Shaping a nanobody against a VOC domain-containing protein

The surface this nanobody covers is a stretch of beta strands and bordering loops on a VOC domain-containing protein from Actinomycetota. It mixes tryptophans and tyrosines with histidines and acidic side chains.

The target's sequence is: MEIKGIVWVGTATDRYDEAVAFFRDVLGLDVFHESPNLTVLRTGSGEWVEVFGPGHEHFGEFDRGPVVEFLVDDVPAARAELEARGVAFLHEDHSWNGYTWAHFRGPDGNIYGITSGPYRGGEAA

The starting nanobody is: QVQLVESGGGLVQAGGSLRLSCAASGSLLGFLQLGWYRQAPGKQRELVAAIYIRGSTYYADSVKGRFTLSRDNAKNTVYLQMNSLKPEDTAVYYCNVETEEDYWGQGTQVTVSS

Backbone model:
């Protein structure tokens, strides 16, 4: 497999409004979608930042700070390679709406992931 | 353009179940949010359950563990399975699909008698 970059960062917090305001107003990220418990922001080059509030499934799961996901061409194939090298995944692959992702813990105890999908710089239309 | 038609509402006794359906005419390609809102008399419309663009989910605390949202792509239909219904679940339920535009159904009444 080839790691093609970092395209996604997710953070879960009970300070949801404050975190969203920080990314939107202090960092100036573009808000792509906003709801009461999930906001998707984008960088100028198209990487995603998602903020998760209470009620969202990641709120209890992302327990050690922000999660980053590395872009790969084929998540099931990359998973199999990583498992052969001793990486333990936290769950089955998730696949929805053309996106696939899976999370694992690194040796530092933090959560990381691999993902594939149509991540695009600023193109919502 | 997307049009949404809800069905499956009705009168049910507390502890019962209903399955709401939302049939979409048109493409759901590129949706940002797909789910159900409800509005009880005298209250603001609230998000009950949602599936987001990457498939992660939200459920309101008041329905978590009792309601399950799902999608049948072949039928272009979104479902809300409602189990262990309570009188507090009485409301008009609206299917919602958000793309760059919001699409709403007409609503379906759910009434839970004690």
């Amino acid at each position: 497999m080839e790691i093609k970059g970092i395209v996604w960062v997710g953070t879960a917090t009970d300070r949801y409004d404050e975190a969203v305001a920080f990314f939107r107003d202090v960092l100036g990220l573009d808000v792509f979608h906003e709801s009461p418990n999930l906001t998707v922001l984008r960088t100028g080059s198209g990487e995603w930042v998602e903020v998760f509030g209470p009620g969202h499934e990641h709120f209890g799961e992302f327990d050690r700070g922000p999660v980053v996901e590395f872009l790969v061409d084929d998540v099931p194939a990359a998973r199999a390679e990583l498992e052969a090298r001793g990486v333990a995944f936290l769950h089955e692959d998730h696949s929805w709406n053309g996106y696939t992702w899976a999370h694992f813990r690194g040796p530092d105890g933090n959560i990381y992931g691999i993902t594939s999908g149509p991540y695009r710089g600023g193109e919502a239309a | 353009q997307v049009q949404l038609v809800e069905s499956g509402g009705g009168l049910v006794q507390a502890g019962g179940s209903l399955r709401l359906s939302c049939a979409a005419s048109g493409s759901l390609l590129g949706f940002l949010q797909l789910g159900w809102y409800r509005q009880a008399p005298g209250k603001q419309r609230e998000l009950v359950a949602a599936i987001y663009i990457r498939g992660s989910t939200y459920y309101a605390d008041s329905v978590k563990g009792r309601f399950t949202l799902s999608r049948d792509n072949a039928k272009n239909t979104v479902y809300l399975q409602m189990n262990s219904l309570k009188p507090e679940d009485t409301a008009v339920y609206y299917c919602n699909v958000e793309t760059e535009e919001d699409y709403w159904g007409q609503g379906t009444q759910v009434t839970v008698s004690s």

All structures and effects described here are model predictions, untested by experiment. Numbering runs sequentially along each chain rather than following an antibody scheme.

At the start, the binder's CDR2 loop supplies most contacts, with Arg54 reaching among the target's aromatic and acidic residues. CDR1 meets the target's Phe32, His33, Trp96 and Asn97, and CDR3 touches His33. Each round changes the binder and is compared with the best design so far, initially this one.

What happens with L32T in CDR1, I51V in CDR2 and E98H in CDR3?

Result: Predicted affinity is lower. Thr32 keeps the target's Phe32 but loses His33, Val51 only grazes the target's Trp96, and His98 gives up glutamate's hydrogen bond to His33. Shorter side chains and a lost acceptor plausibly loosen these contacts together.

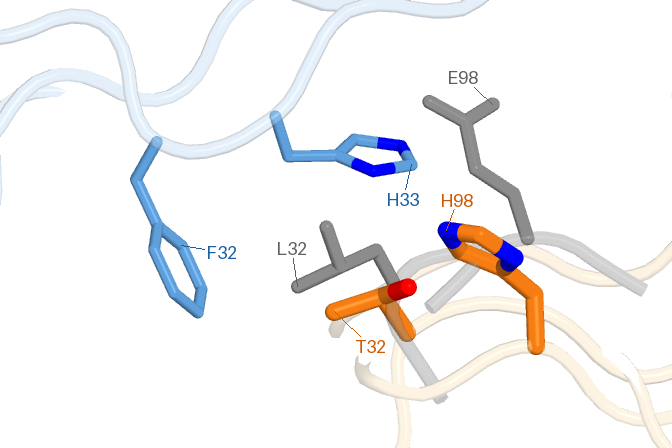
L32T and E98H beside the target's Phe32 and His33, with old side chains gray, new ones orange and target residues blue. Dashes in these pictures mark polar contacts in a single prediction; the description keeps to bonds found in a majority of the models.

How does CDR2 respond to G55A and T57Y?

Result: The calculation strongly disfavors the pair and finds no reliable binding arrangement. The binder's Thr57 had hydrogen-bonded to the target's Glu57 through backbone and side chain. A bulky tyrosine may upset that pairing, or alanine may restrict the turn.

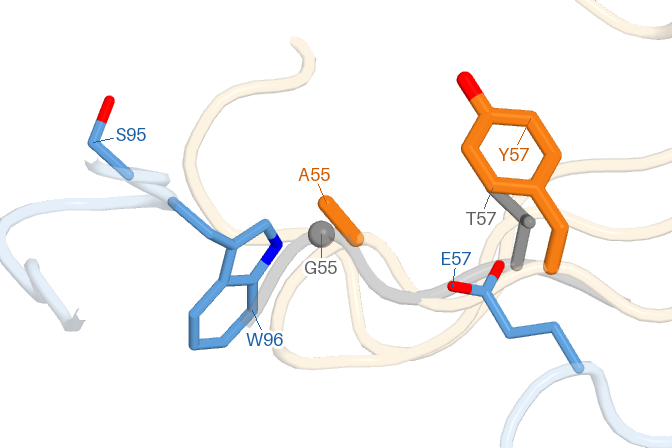
T57Y and G55A with the target's Glu57, Ser95 and Trp96.

What about G30T in CDR1 with E100W in CDR3?

Result: The predicted effect is negative. Thr30, like glycine, only brushes the target's Asn97, while Trp100 gains contact with the target's Phe32. However, the binder's Arg54 and Thr57 lose backbone hydrogen bonds to Trp101 and Glu57, which may outweigh the added aromatic packing.

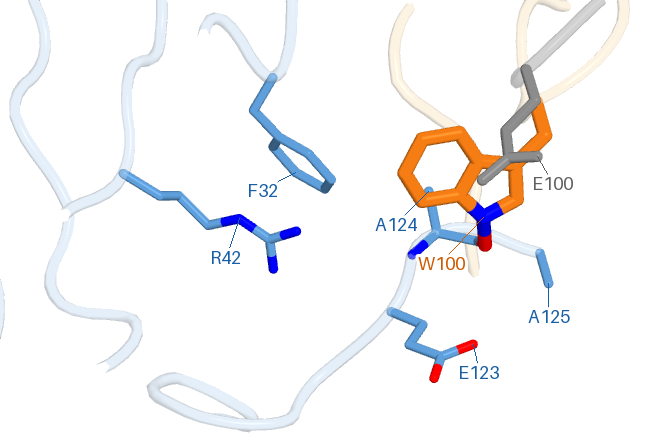
E100W near the target's Phe32, Arg42 and Glu123 to Ala125.

Where do F31L in CDR1 and I51L and Y58D in CDR2 lead?

Result: This is expected to be a weaker binder. Leu31 still meets the target's Trp96 and Asn97, but Leu51 largely leaves Trp96, and the short, charged Asp58 loses tyrosine's packing on the target's Asn37 and Gly55. The binder shifts, and its Arg54 loses the salt bridge to Glu50.

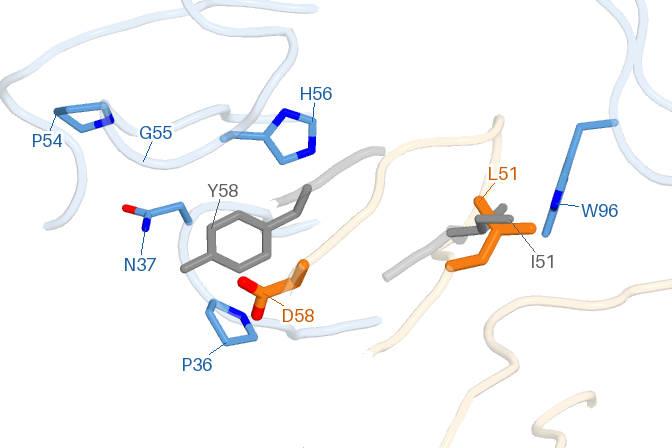
Y58D and I51L with the target's Pro36, Asn37, Gly55 and Trp96.

What follows from G30Q, R54L and E100A, spread across the three loops?

Result: Binding is predicted to diminish sharply, with no dependable placement. The binder's Gly30 and Glu100 had little contact, but Arg54 lay against the target's Trp8, Trp48, Tyr99 and Trp101 and formed salt bridges with Glu50 and Glu69. Leucine lacks its reach and charge, making R54L the likeliest cause.

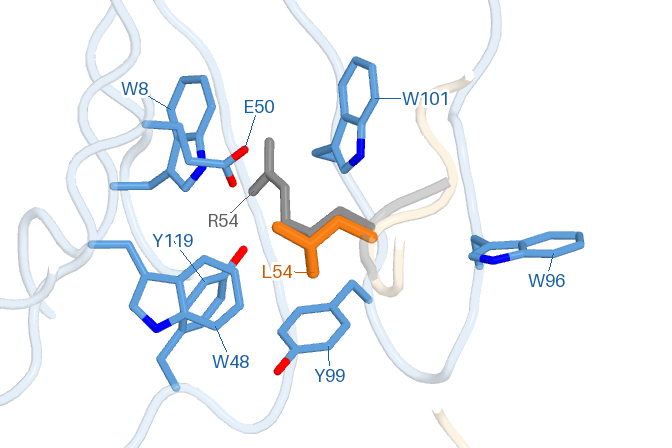
R54L overlaid on the earlier pose, among the target's Trp8, Trp48, Glu50 and Trp101.

And L32Q together with R54I?

Result: Predicted affinity is far lower, and the binder again finds no settled position. Isoleucine cannot pair with the target's glutamates, while glutamine puts a polar group where the binder's Leu32 rested on Phe32 and His33.

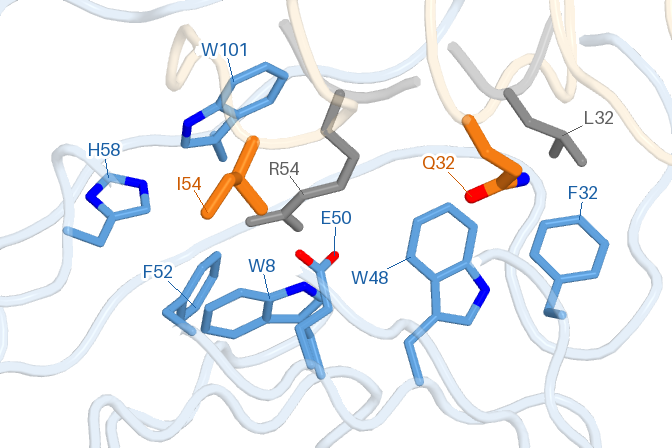
R54I and L32Q with the target's Trp8, Phe32, Trp48 and Glu50.

What comes of L29E in CDR1, Y58L in CDR2 and E100R in CDR3?

Result: The calculation favors this variant, which becomes the best design so far. Leu58 keeps tyrosine's contacts with the target's Asn37 and Gly55 and adds His56, perhaps fitting that loop more snugly. Glu29 skims the target's Asn97, Arg100 makes no lasting contact, and the binder's Tyr52 loses its hydrogen bond to Asn37. All three changes carry forward, their separate contributions unknown.

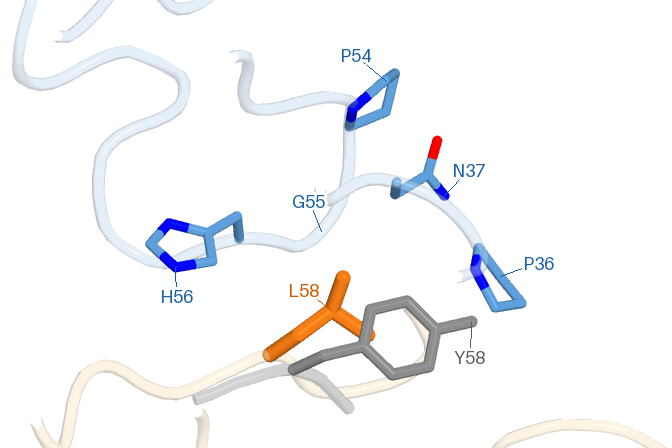
Y58L beside the target's Pro36, Asn37, Gly55 and His56.

On that background, how do L32Q, G55N and L58A fare?

Result: A weaker binder is expected. Asn55 gains a hydrogen bond to the target's Ser95 backbone, but Gln32 retains only faint contact with Phe32 and His33. The small Ala58 meets Pro36 instead of leucine's partners, and the binder's Tyr52 leaves Leu38 and His56. The new bond apparently cannot repay the lost packing.

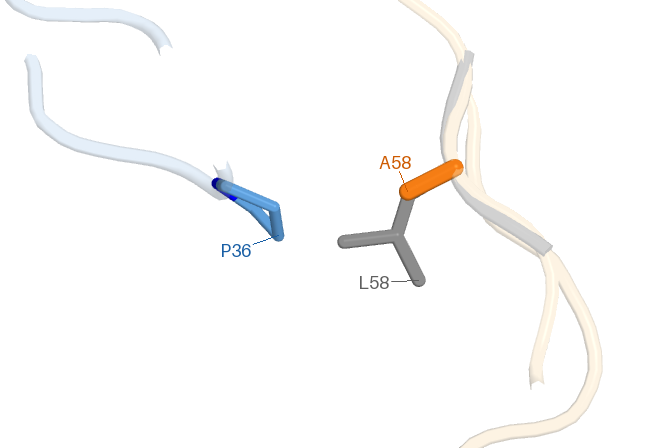
L58A near the target's Pro36, with the old binder overlaid on the new pose.

What do G55R and L58V do within CDR2?

Result: The predicted effect is strongly negative. Where glycine hardly touched the target, Arg55 lies against His56 and bonds to the Pro36 backbone. Yet the shorter Val58 loses steady contact and the binder shifts, pulling its Tyr52 off Leu38. Making room for arginine may displace the loop.

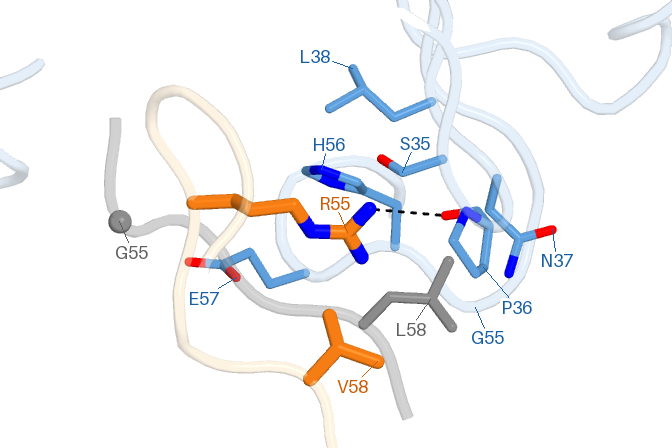
G55R and L58V with the target's Ser35 to Leu38 and Gly55 to Glu57.

How much do L28I in CDR1 and D102N in CDR3 matter?

Result: Predicted affinity is essentially unchanged, and neither is kept. Neither position holds contact with the target before or after, although the binder's Glu98 picks up a hydrogen bond to His33.

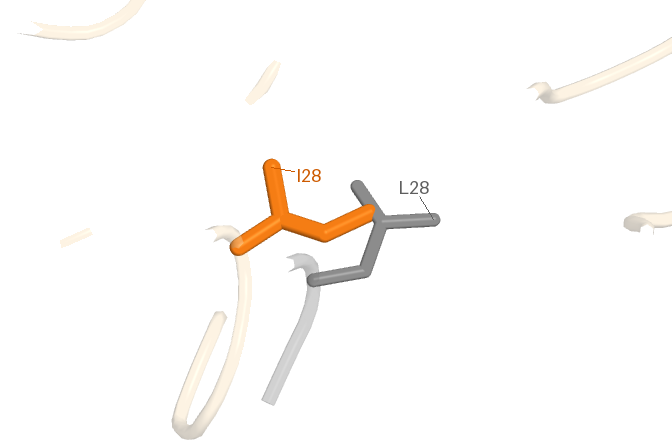
L28I, with no target residue close enough to be drawn.

What if CDR2 takes Y52F and G55S?

Result: The pair is heavily disfavored by the calculation. Phe52, lacking tyrosine's hydroxyl, moves from the target's Leu38 and His56 to Ser35 and Pro36, and Ser55 bonds to His56. The binder shifts, its Ile53 leaving Tyr99 and its Arg54 losing Glu50. These modest chemical changes seem to misalign the whole loop.

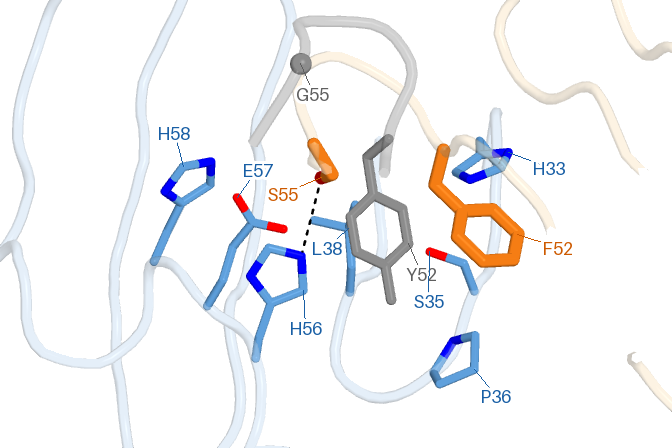
Y52F and G55S with the target's Ser35, Pro36, Leu38 and His56.

What is the effect of Y52G, R54M and Y59T, all in CDR2?

Result: A much weaker binder is expected, with no credible docking arrangement. Glycine removes the ring that met the target's Leu38 and His56, and methionine is long but cannot form arginine's salt bridges. The binder's Tyr59 had bonded backbone to backbone with the target's Gly55, so threonine's part is harder to judge.

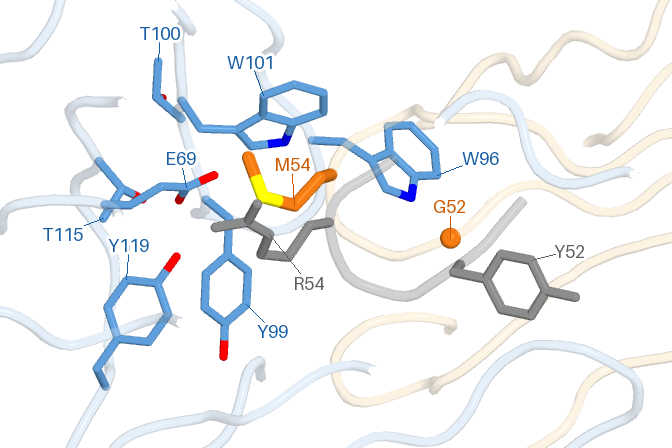
R54M and Y52G overlaid on the earlier pose, with the target's Glu69, Tyr99, Trp101 and Tyr119.

How about G30L in CDR1 and Y59W in CDR2?

Result: Predicted affinity falls steeply. In the best design so far, the binder's Gly30 and Tyr59 make backbone hydrogen bonds to the target's Asn97 and Gly55. Both disappear: Leu30 makes only glancing contacts and Trp59 no steady ones. Larger side chains may keep these backbones from approaching closely.

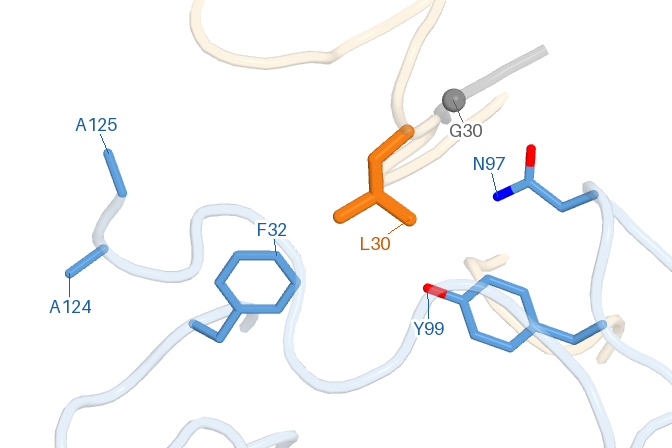
G30L near the target's Phe32, Asn97 and Tyr99.

What happens when F31I in CDR1 joins Y52F and S56T in CDR2?

Result: The calculation is strongly against them and cannot place the binder reliably. Ile31 removes the ring lying on the target's Trp96, Phe52 drops a hydroxyl, and Thr56 adds a methyl where serine bonded to the target's His56. Any of these could disturb a close fit.

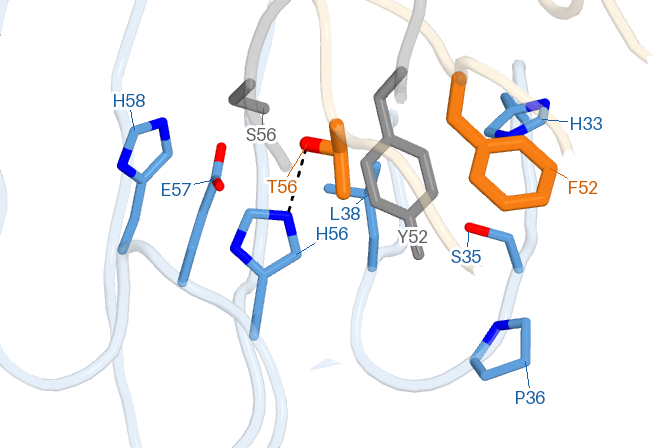
Y52F and S56T with the target's Leu38, His56 and Glu57.

Where do L28I and G30N in CDR1, with G55P in CDR2, take the design?

Result: They are predicted to diminish binding greatly, leaving no trustworthy arrangement. L28I was part of a neutral pair earlier, so suspicion falls on replacing the binder's glycines, which sit by the target's Asn97 and Trp96. Glycine permits backbone angles that proline especially cannot adopt.

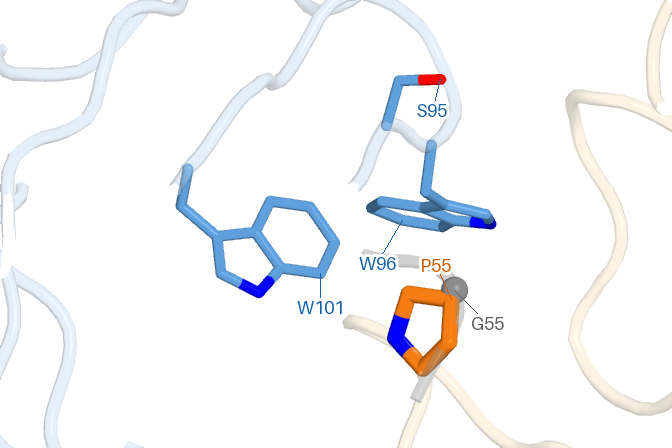
G55P beside the target's Ser95, Trp96 and Trp101.

What about G55P paired with E29Q in CDR1?

Result: The predicted effect is again strongly negative, without a well-defined complex. The binder's Glu29 only skimmed the target's Asn97, so a rigid proline distorting CDR2 is the more plausible explanation.

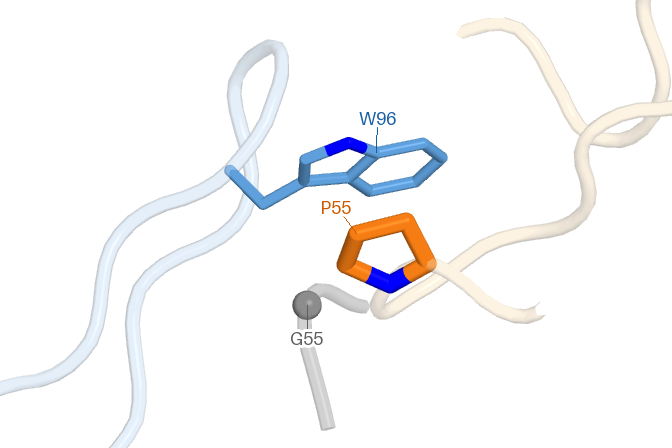
G55P next to the target's Trp96.

What do Q33E in CDR1 and D102N in CDR3 bring?

Result: This is expected to be a stronger binder, and both changes are kept. The binder's Gln33 had only light contact with the target's His33 and Ser35, whereas Glu33 hydrogen-bonds to both. A carboxylate is a good acceptor for histidine and serine. Asn102 remains out of contact and appeared in the earlier neutral pair, so Q33E probably drives the gain.

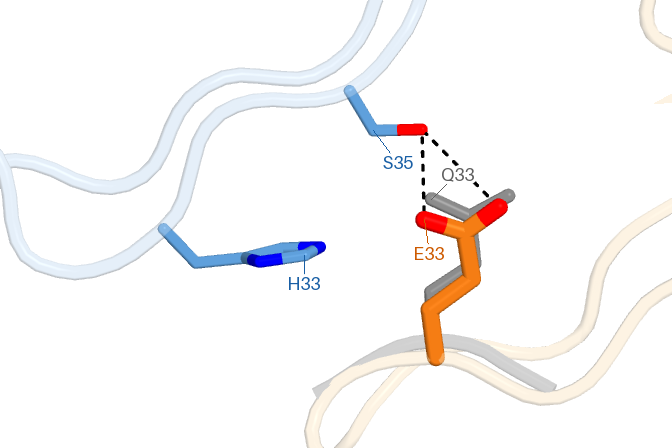
Q33E with the target's His33 and Ser35.

The best design overall therefore carries L29E, Q33E, Y58L, E100R and D102N. Its predicted affinity is far higher than the start's, with moderate confidence in the modelled interface.

Its sequence is: QVQLVESGGGLVQAGGSLRLSCAASGSLEGFLELGWYRQAPGKQRELVAAIYIRGSTLYADSVKGRFTLSRDNAKNTVYLQMNSLKPEDTAVYYCNVETRENYWGQGTQVTVSS

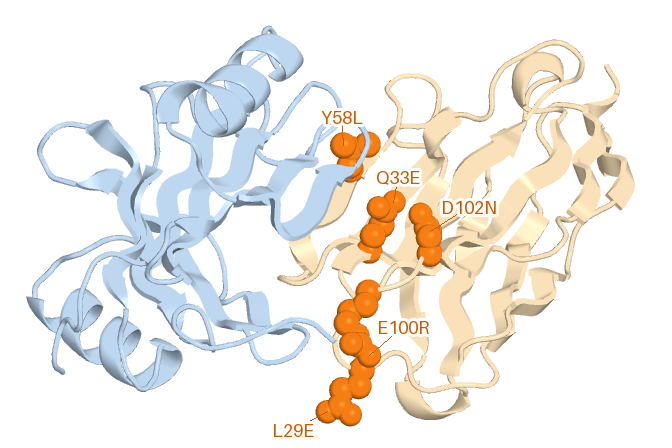
The whole final complex, with the target pale blue, the binder pale orange and side chains that differ from the start as orange spheres.

What, then, does this target want? The predictions favor arginine at binder position 54, long enough to lie among the target's aromatic rings and charged to meet Glu50 and Glu69. Around it, they favor Ile53 against the target's Trp48 and Tyr99, Tyr52 against Leu38 and His56, and Phe31 and Ile51 against Trp96. The binder's small, polar Ser56 and Thr57, with the Tyr59 backbone, pair with the target's loop from Gly55 to Glu57, where Leu58 also fits. Near the target's Phe32, His33 and Ser35, the preference is for a nonpolar leucine at binder position 32 and an acceptor such as glutamate at 33.

The predictions argue against uncharged residues at binder position 54, smaller ones at 58, and replacing the glycines at 30 and 55. Because changes always come in groups, these preferences are inferences. The recurring lesson is that a new contact offers little when it costs CDR2 its existing fit.